# Editing a nanobody against a ferritin-like protein

The target was a ferritin-like domain-containing protein from Bacteroidota.

Target sequence: METKTKKEPVPQKEGTNAKTENKKKDVAENKTDSKAAKDNKTSQPAKPKTKNDKTGEEFREFFIDELKDILWAEKALLKALPKMRKAATGKELAALIDAHLSETENQISTVEQVFELMGEKPKTKKCDAMDGLLSETESIISDTKKGSAIRDAGLILAAQKVEHYEIATYGTLAAFAEAMQETKITKLLRSILRDEKKSDKTLTVLALESVNEDASQE

Starting nanobody, numbered sequentially along the chain: QVQLQESGGGLVQPGGSLRLSCAASGFTSRLATMSWVRQAPGEGREWVSGINLVDGEIDYADSVKGRFTIARDNVKNTLYLLMDSLKSDDTAVYYCAKGFAVYDMRNLGRFDSWGQGTQVTVSS

Here is the predicted structure of the unmutated complex.
């Protein structure tokens, strides 16, 4: 992470993801009801390998439905980002929005890969939350002057609301995937989550270092 | 004007160590990445390691993982590269480079400032 002395920097090469959950996975695997012996129910077999296992199917279907929601949201965001970029006044904000466009393309691809790993065809379901956030973004553009720092402050506001929606969604979906023991899907969703958190932090730095002060002087 | 000045290069035997420094001036924004890039004789430039100043995230090229350590002194605005277990194929000019924080720090075409380089020679 950060290094405060030059003598002994400790490499943080494991990425920046929090990996502490890995130590708990064994416990999670054993959480089933087995409680077994309920009152003795030790007669319950844990799982014959050839049997059709319906455990977790409703949760899996819920997870897939939420994937449809976020896939719609990402596609809608992808369509909105060019207008946001064009509206941006500062070059640094425009570059941030360009980076978001590229990241959103990758995230769509990654979510489609998650569908494939689940054995499902990618589909969308309208995301009312993102639709509303993007509608508010349009209002910010229409209600501010072209070329102003106030517009940039508003665009950062809108972008951070989008980022926080995505942080909440991908954080939750990664936790769902972990509970389902879908290790590869968990890593993919956590990679998206990490990128969204970084984007949010970067927007905060831009706002605090320049945009908000400039807007306050207009 | 952003200025990057490398130092600390030299001649060292295989298995030896060196510490490179890059003194930076002319920018105070955290919206940056800083990287080490090297160029061996007759070769193209190869990204070695970098740090994102927004969140402190660090990364390394596979060829140097476990042997090189990047660090930054925020007070002095100086980037360091501690190189251990040096090999002959680490011989190169090492450059310090800066880019905008949103760009991939491995993308050499996105750096907006470069130092003049410091020579590292690993020879028996």
């Amino acid at each position: 992470m950060e290094t405060k002395t030059k003598k002994e920097p400790v490499p943080q090469k494991e990425g920046t993801n929090a990996k502490t959950e890995n130590k708990k996975k064994d416990v999670a695997e054993n959480k089933t009801d087995s409680k077994a012996a309920k009152d003795n129910k030790t007669s319950q077999p844990a799982k014959p390998k050839t049997k059709n296992d319906k455990t977790g199917e409703e949760f899996r279907e819920f997870f897939i439905d939420e994937l449809k929601d976020i896939l719609w949201a990402e596609k809608a965001l992808l369509k909105a980002l060019p207008k946001m970029r064009k509206a941006a006044t500062g070059k640094e904000l425009a570059a941030l929005i360009d980076a978001h466009l590229s990241e959103t393309e990758n995230q769509i691809s990654t979510v489609e890969q998650v569908f494939e790993l689940m054995g499902e065809k990618p589909k969308t379901k309208k995301c009312d939350a993102m639709d509303g956030l993007l509608s508010e973004t349009e209002s910010i553009i229409s209600d501010t002057k072209k070329g102003s720092a106030i517009r940039d402050a508003g665009l950062i506001l809108a972008a951070q609301k989008v980022e926080h929606y995505e942080i909440a969604t991908y954080g939750t979906l990664a936790a769902f995937a972990e509970a389902m023991q879908e290790t590869k899907i968990t890593k993919l969703l956590r990679s998206i989550l990490r990128d969204e958190k970084k984007s949010d932090k970067t927007l905060t730095v831009l706002a605090l270092e320049s945009v908000n002060e400039d807007a306050s002087q207009e | 004007q952003v200025q990057l000045q490398e130092s600390g290069g030299g001649l060292v035997q295989p298995g030896g160590s060196l510490r490179l420094s890059c003194a930076a001036s002319g920018f105070t924004s955290r919206l940056a990445t800083m990287s080490w890039v090297r160029q061996a004789p007759g070769e193209g430039r190869e990204w070695v390691s970098g740090i994102n100043l927004v969140d402190g995230e660090i990364d390394y090229a596979d060829s140097v993982k476990g042997r090189f350590t990047i660090a930054r002194d925020n007070v002095k605005n100086t980037l360091y590269l501690l190189m251990d277990s040096l090999k002959s194929d680490d011989t190169a000019v090492y450059y310090c480079a800066k880019g905008f924080a949103v760009y991939d720090m491995r993308n050499l075409g996105r750096f907006d400032s470069w130092g003049q380089g410091t020579q590292v020679t690993v020879s028996s």

All structures and outcomes here were computed predictions, not laboratory measurements.

## T33I+V102A

The first candidate changed two binder residues. Thr33 in CDR1 had no stable contact with the target, while Val102 in CDR3 lay against the target's Ala95, Leu96 and Ala99. With T33I+V102A in place, predicted binding was stronger than for the starting nanobody, and this candidate became the parent sequence for further edits.

The binder shifted: Ala102 packed against Leu96 alone, its Phe100 also reached Leu96, and Ile33 stayed out of the interface. The smaller alanine may have let CDR3 settle better on the helix, but neither edit was tested alone.

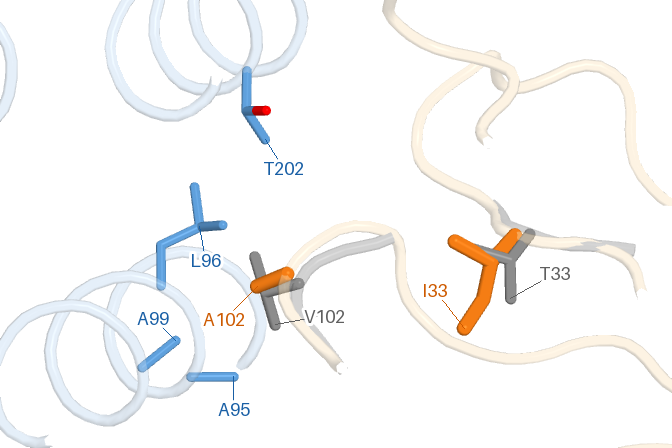
T33I+V102A near target Ala95, Leu96, Ala99 and Thr202, with old side chains in gray, new ones in orange and target residues in blue. Throughout, dashed lines are the polar contacts of just the one model drawn; a bond that most other predictions lack is treated as absent in the text.

## L108I

Binder Leu108, a CDR3 residue with no lasting target contact, became isoleucine. Checked in silico, L108I looked neutral, and the parent sequence was kept. Ile108 also stayed clear of the target, which probably explained why moving the side chain's branch point mattered little.

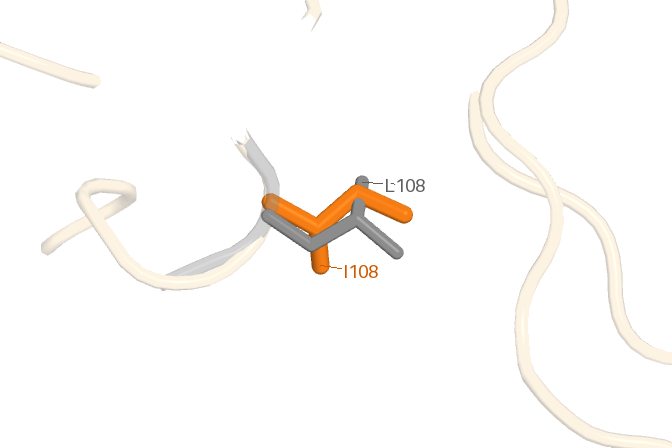
L108I, with the old binder overlaid on the new pose and no target residue near enough to draw.

## L31Y

Leu31 in the binder's CDR1, which rested on target Val205 and Leu206, became tyrosine. Following L31Y, the binder was predicted to bind far more weakly, and the edit was dropped. The candidate could not be placed reliably on the target. A bulky ring with a polar tip may have fitted this aliphatic patch poorly.

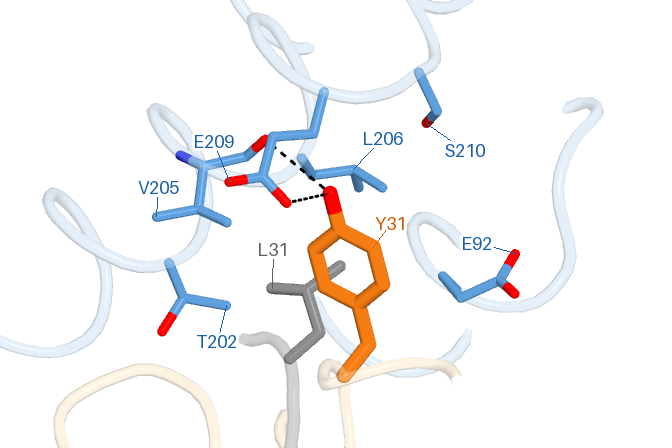
L31Y with target Glu92, Thr202, Val205, Leu206, Glu209 and Ser210.

## F100P

The binder was altered by F100P, removing a CDR3 ring that lay across target Glu92, Ala95 and Leu96. Its modelled grip was greatly loosened, so the parent sequence stood. No dependable binding arrangement emerged. Proline offers much less nonpolar surface than phenylalanine and restricts the backbone, and either effect could have contributed.

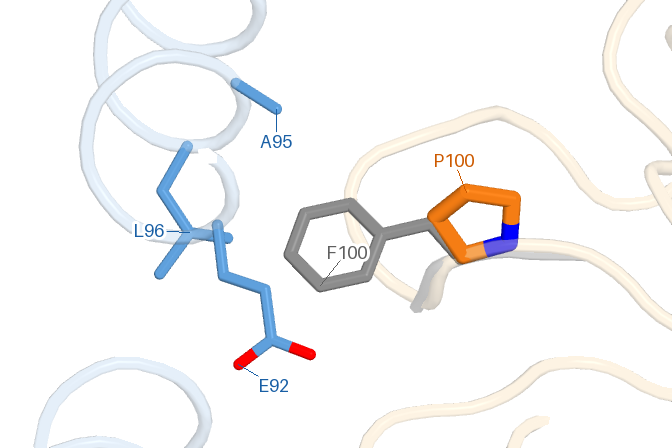
F100P overlaid on the earlier design's pose, beside target Glu92, Ala95 and Leu96.

## L31N

Asparagine replaced binder Leu31, the partner of target Val205 and Leu206. The predicted outcome of L31N for target engagement was a large loss, and leucine was retained. The binder's position became uncertain. Asparagine is close to leucine in size but polar, suggesting that this patch needed hydrophobic character as well as fit.

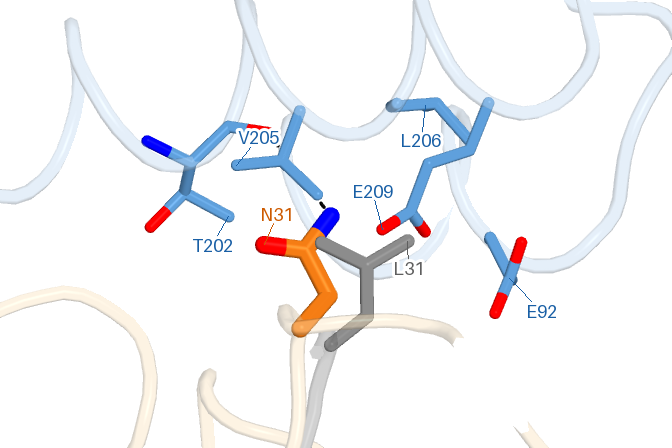
L31N with target Glu92, Thr202, Val205, Leu206 and Glu209.

## V54I

Val54 in the binder's CDR2, which sat against target Lys201 and Thr202, was lengthened to isoleucine. Relative to the parent sequence, V54I was expected to bind worse and was set aside. Ile54 touched the same residues, but the binder moved, perhaps because the extra carbon could not be accommodated in place.

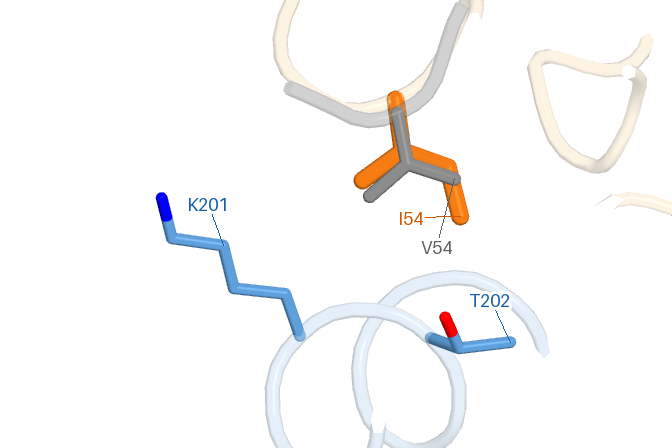
V54I beside target Lys201 and Thr202, with the old binder overlaid on the new pose.

## A101V

Binder Ala101 in CDR3, which made no consistent target contact, became valine. With A101V in place, computed binding was stronger than for the parent sequence, and the edit was carried forward.

Val101 only grazed target Leu96 and Thr202, while binder Val54 gained packing against target Val205. The larger side chain may have filled a little space between the two helical stretches and improved the seating of CDR2.

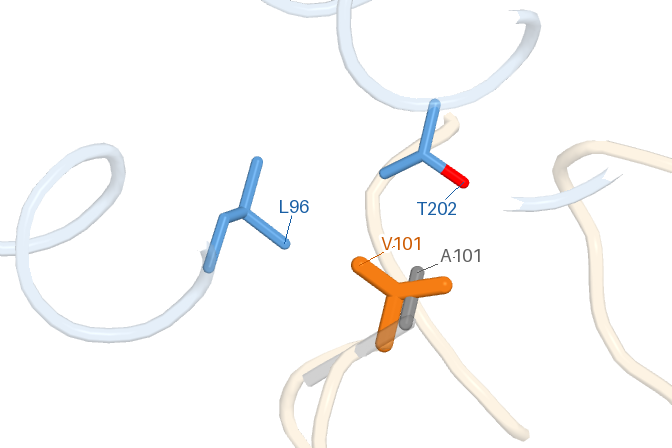
A101V with target Leu96 and Thr202.

## F100K

Lysine replaced binder Phe100, which covered target Glu92, Ala95 and Leu96. Checked in silico, F100K looked like a severe downgrade and was discarded.

Lys100 merely brushed target Lys91 and Glu92. Binder Ala102 gained packing against Ala95 and Leu96, but Val54 lost its contact with target Val205. A positive charge near Glu92 apparently could not compensate for the missing ring.

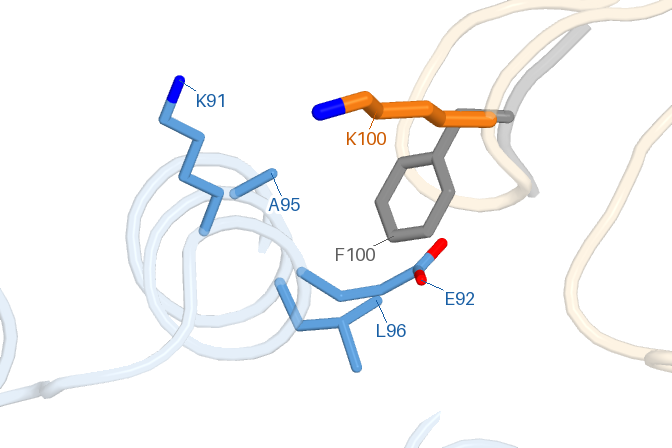
F100K with target Lys91, Glu92, Ala95 and Leu96.

## R30Y

Tyrosine replaced Arg30 in the binder's CDR1, which leaned on target Val205 and made a backbone hydrogen bond to Glu209. Following R30Y, the binder was predicted to bind more weakly, so arginine stayed. The hydrogen bond survived in a shifted pose, but the Val205 packing did not. Arginine's flexible aliphatic stem probably followed that surface better than a rigid ring.

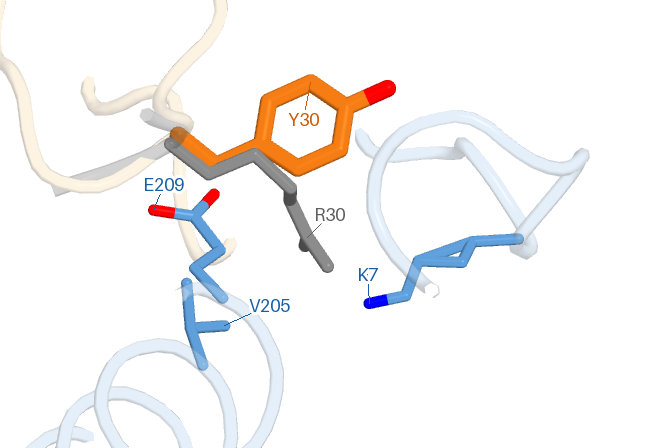
R30Y with target Lys7, Val205 and Glu209, the old binder overlaid on the new pose.

## N52P+F100N

The binder was altered by N52P+F100N. Asn52 in CDR2 had lightly touched target Lys198, and Phe100 had rested on Glu92, Ala95 and Leu96. The modelled grip was greatly loosened, and neither edit was kept.

The candidate had no reliable placement. Loss of the ring was a plausible cause, given the earlier edits at position 100, but the proline's share could not be separated.

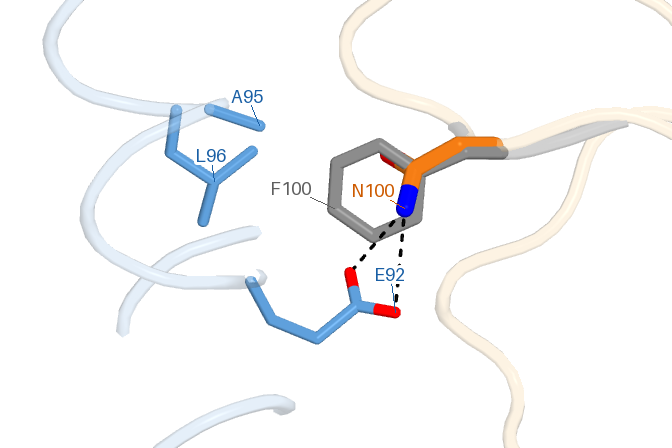
F100N with target Glu92, Ala95 and Leu96.

## A102D

Binder Ala102, which in the current parent sequence only skimmed target Ala95, Leu96 and Ala99, became aspartate. The computed outcome of A102D was a loss of engagement, and alanine was retained. Asp102 held no stable contact, and binder Val54 no longer packed against target Val205. A carboxylate is costly to strip of water, and this nonpolar patch probably offered nothing in return.

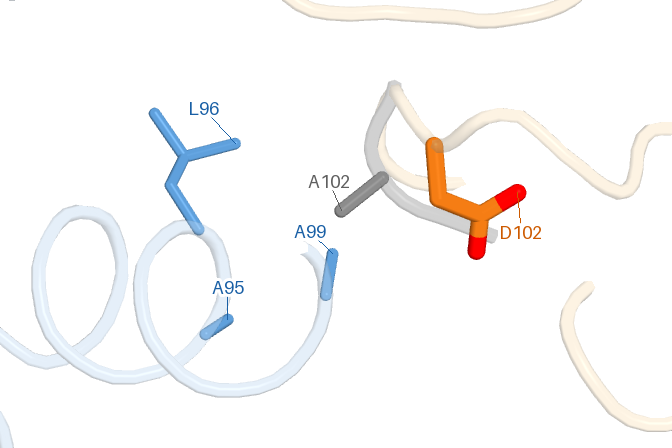
A102D with target Ala95, Leu96 and Ala99.

## S29N

Ser29 in the binder's CDR1, hydrogen-bonded to target Glu209, became asparagine. Relative to the parent sequence, S29N was expected to bind far worse and was rejected.

Asn29 bonded to target Glu92 instead, the pose changed, and binder Arg30 formed a salt bridge with Glu209. The longer side chain may have drawn CDR1 into a less favorable position, although the new contacts alone did not explain so large a loss.

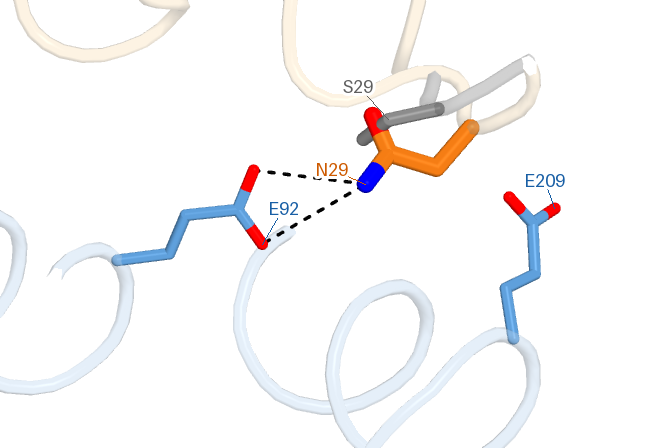
S29N with target Glu92 and Glu209, the old binder overlaid on the new pose.

## L31S

Serine replaced binder Leu31 at its contact with target Val205 and Leu206. Following L31S, predicted binding was far weaker, and the parent sequence was unchanged. No trustworthy pose was found. Serine, asparagine and tyrosine span a range of sizes, yet all add a polar group and give up leucine's branched aliphatic shape, which likely suited this patch.

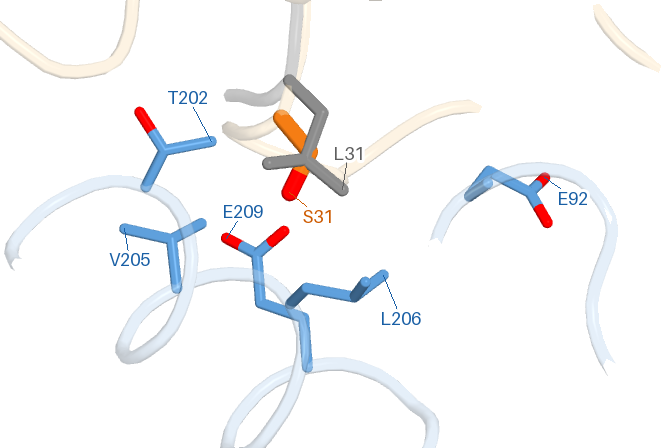
L31S with target Glu92, Thr202, Val205, Leu206 and Glu209.

## M105P

The binder was altered by M105P, at a CDR3 methionine with no persistent target contact. Its predicted grip was thereby tightened, and the candidate became the parent sequence.

Pro105 did not engage the target either, but the pose shifted and binder Tyr103 came to rest on target Ala95. Proline may have acted indirectly, favoring a loop shape that presented Tyr103 to the helix.

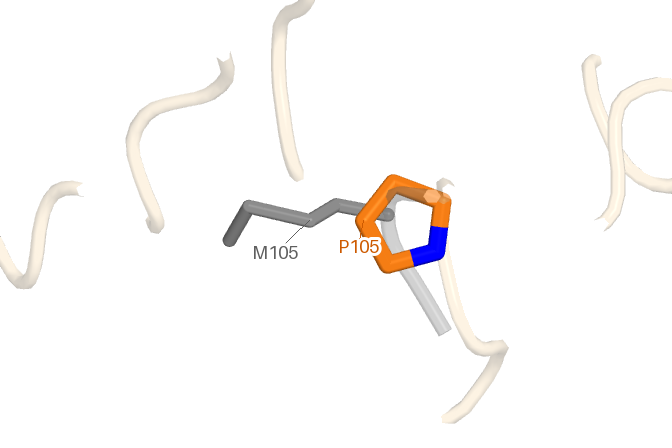
M105P, with the old binder overlaid on the new pose and no target residue close enough to show.

## F100P with Pro105 present

F100P was applied to the new parent sequence, in which binder Phe100 still lay on target Glu92, Ala95 and Leu96. Following the edit, the binder was predicted to bind far more weakly, and phenylalanine was kept.

Pro100 made no lasting contact, the binder moved, and its Val54 and Tyr103 lost their packing against target Val205 and Ala95, respectively. The ring thus seemed to support contacts beyond its own.

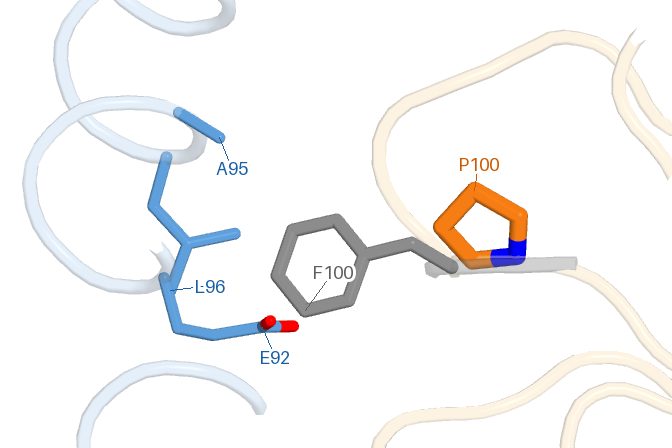
F100P with target Glu92, Ala95 and Leu96.

## G56Y

The binder was altered by G56Y, adding a ring at a CDR2 glycine with no regular target contact. Its modelled grip stayed about as it was, and the edit was not adopted. Although the pose shifted, Tyr56 found no stable partner, so the added surface presumably went unused.

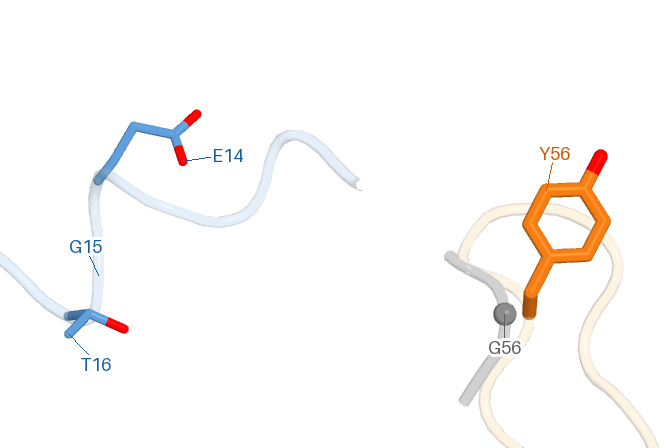
G56Y with target Glu14, Gly15 and Thr16, the old binder overlaid on the new pose.

## T33I+A101V+V102A+M105P

The best design combined these four edits. It was predicted to bind far better than the starting nanobody, and its interface was modelled with confidence.

Final sequence: QVQLQESGGGLVQPGGSLRLSCAASGFTSRLAIMSWVRQAPGEGREWVSGINLVDGEIDYADSVKGRFTIARDNVKNTLYLLMDSLKSDDTAVYYCAKGFVAYDPRNLGRFDSWGQGTQVTVSS

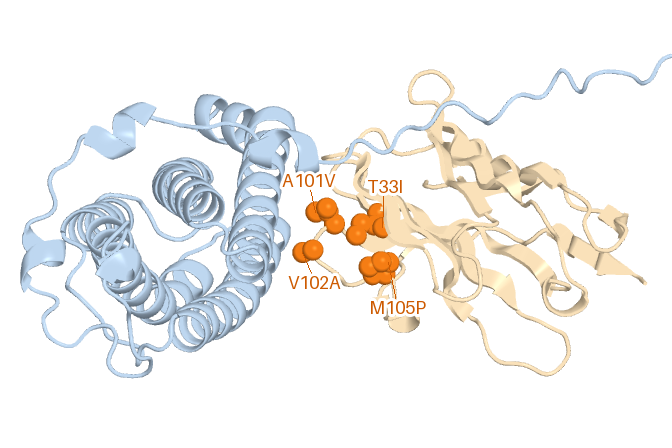
The final complex, with the target in pale blue, the binder in pale orange and side chains differing from the start as orange spheres.

The predictions favored a binder that laid nonpolar side chains across two helical stretches of the target, Glu92 to Ala99 and Lys198 to Glu209. The clearest needs were an aliphatic leucine at binder position 31, against Val205 and Leu206, and an aromatic phenylalanine at 100, against Glu92, Ala95 and Leu96. Around these, they favored a short hydrogen-bonding serine at 29 for Glu209, arginine at 30 for Val205, and a compact valine at 54 for Lys201, Thr202 and Val205. Other final contacts went untested: binder Glu57 formed a salt bridge with target Lys198, Asp55 lay against that lysine, and framework Ala71 met target Pro11.

The predicted gains involved modest changes in CDR3: valine at 101, proline at 105, and alanine at 102, which arrived together with isoleucine at 33. The changes to avoid were replacing Leu31 or Phe100, placing a negative charge at 102, enlarging the side chain at 29 or 54, and exchanging Arg30 for tyrosine.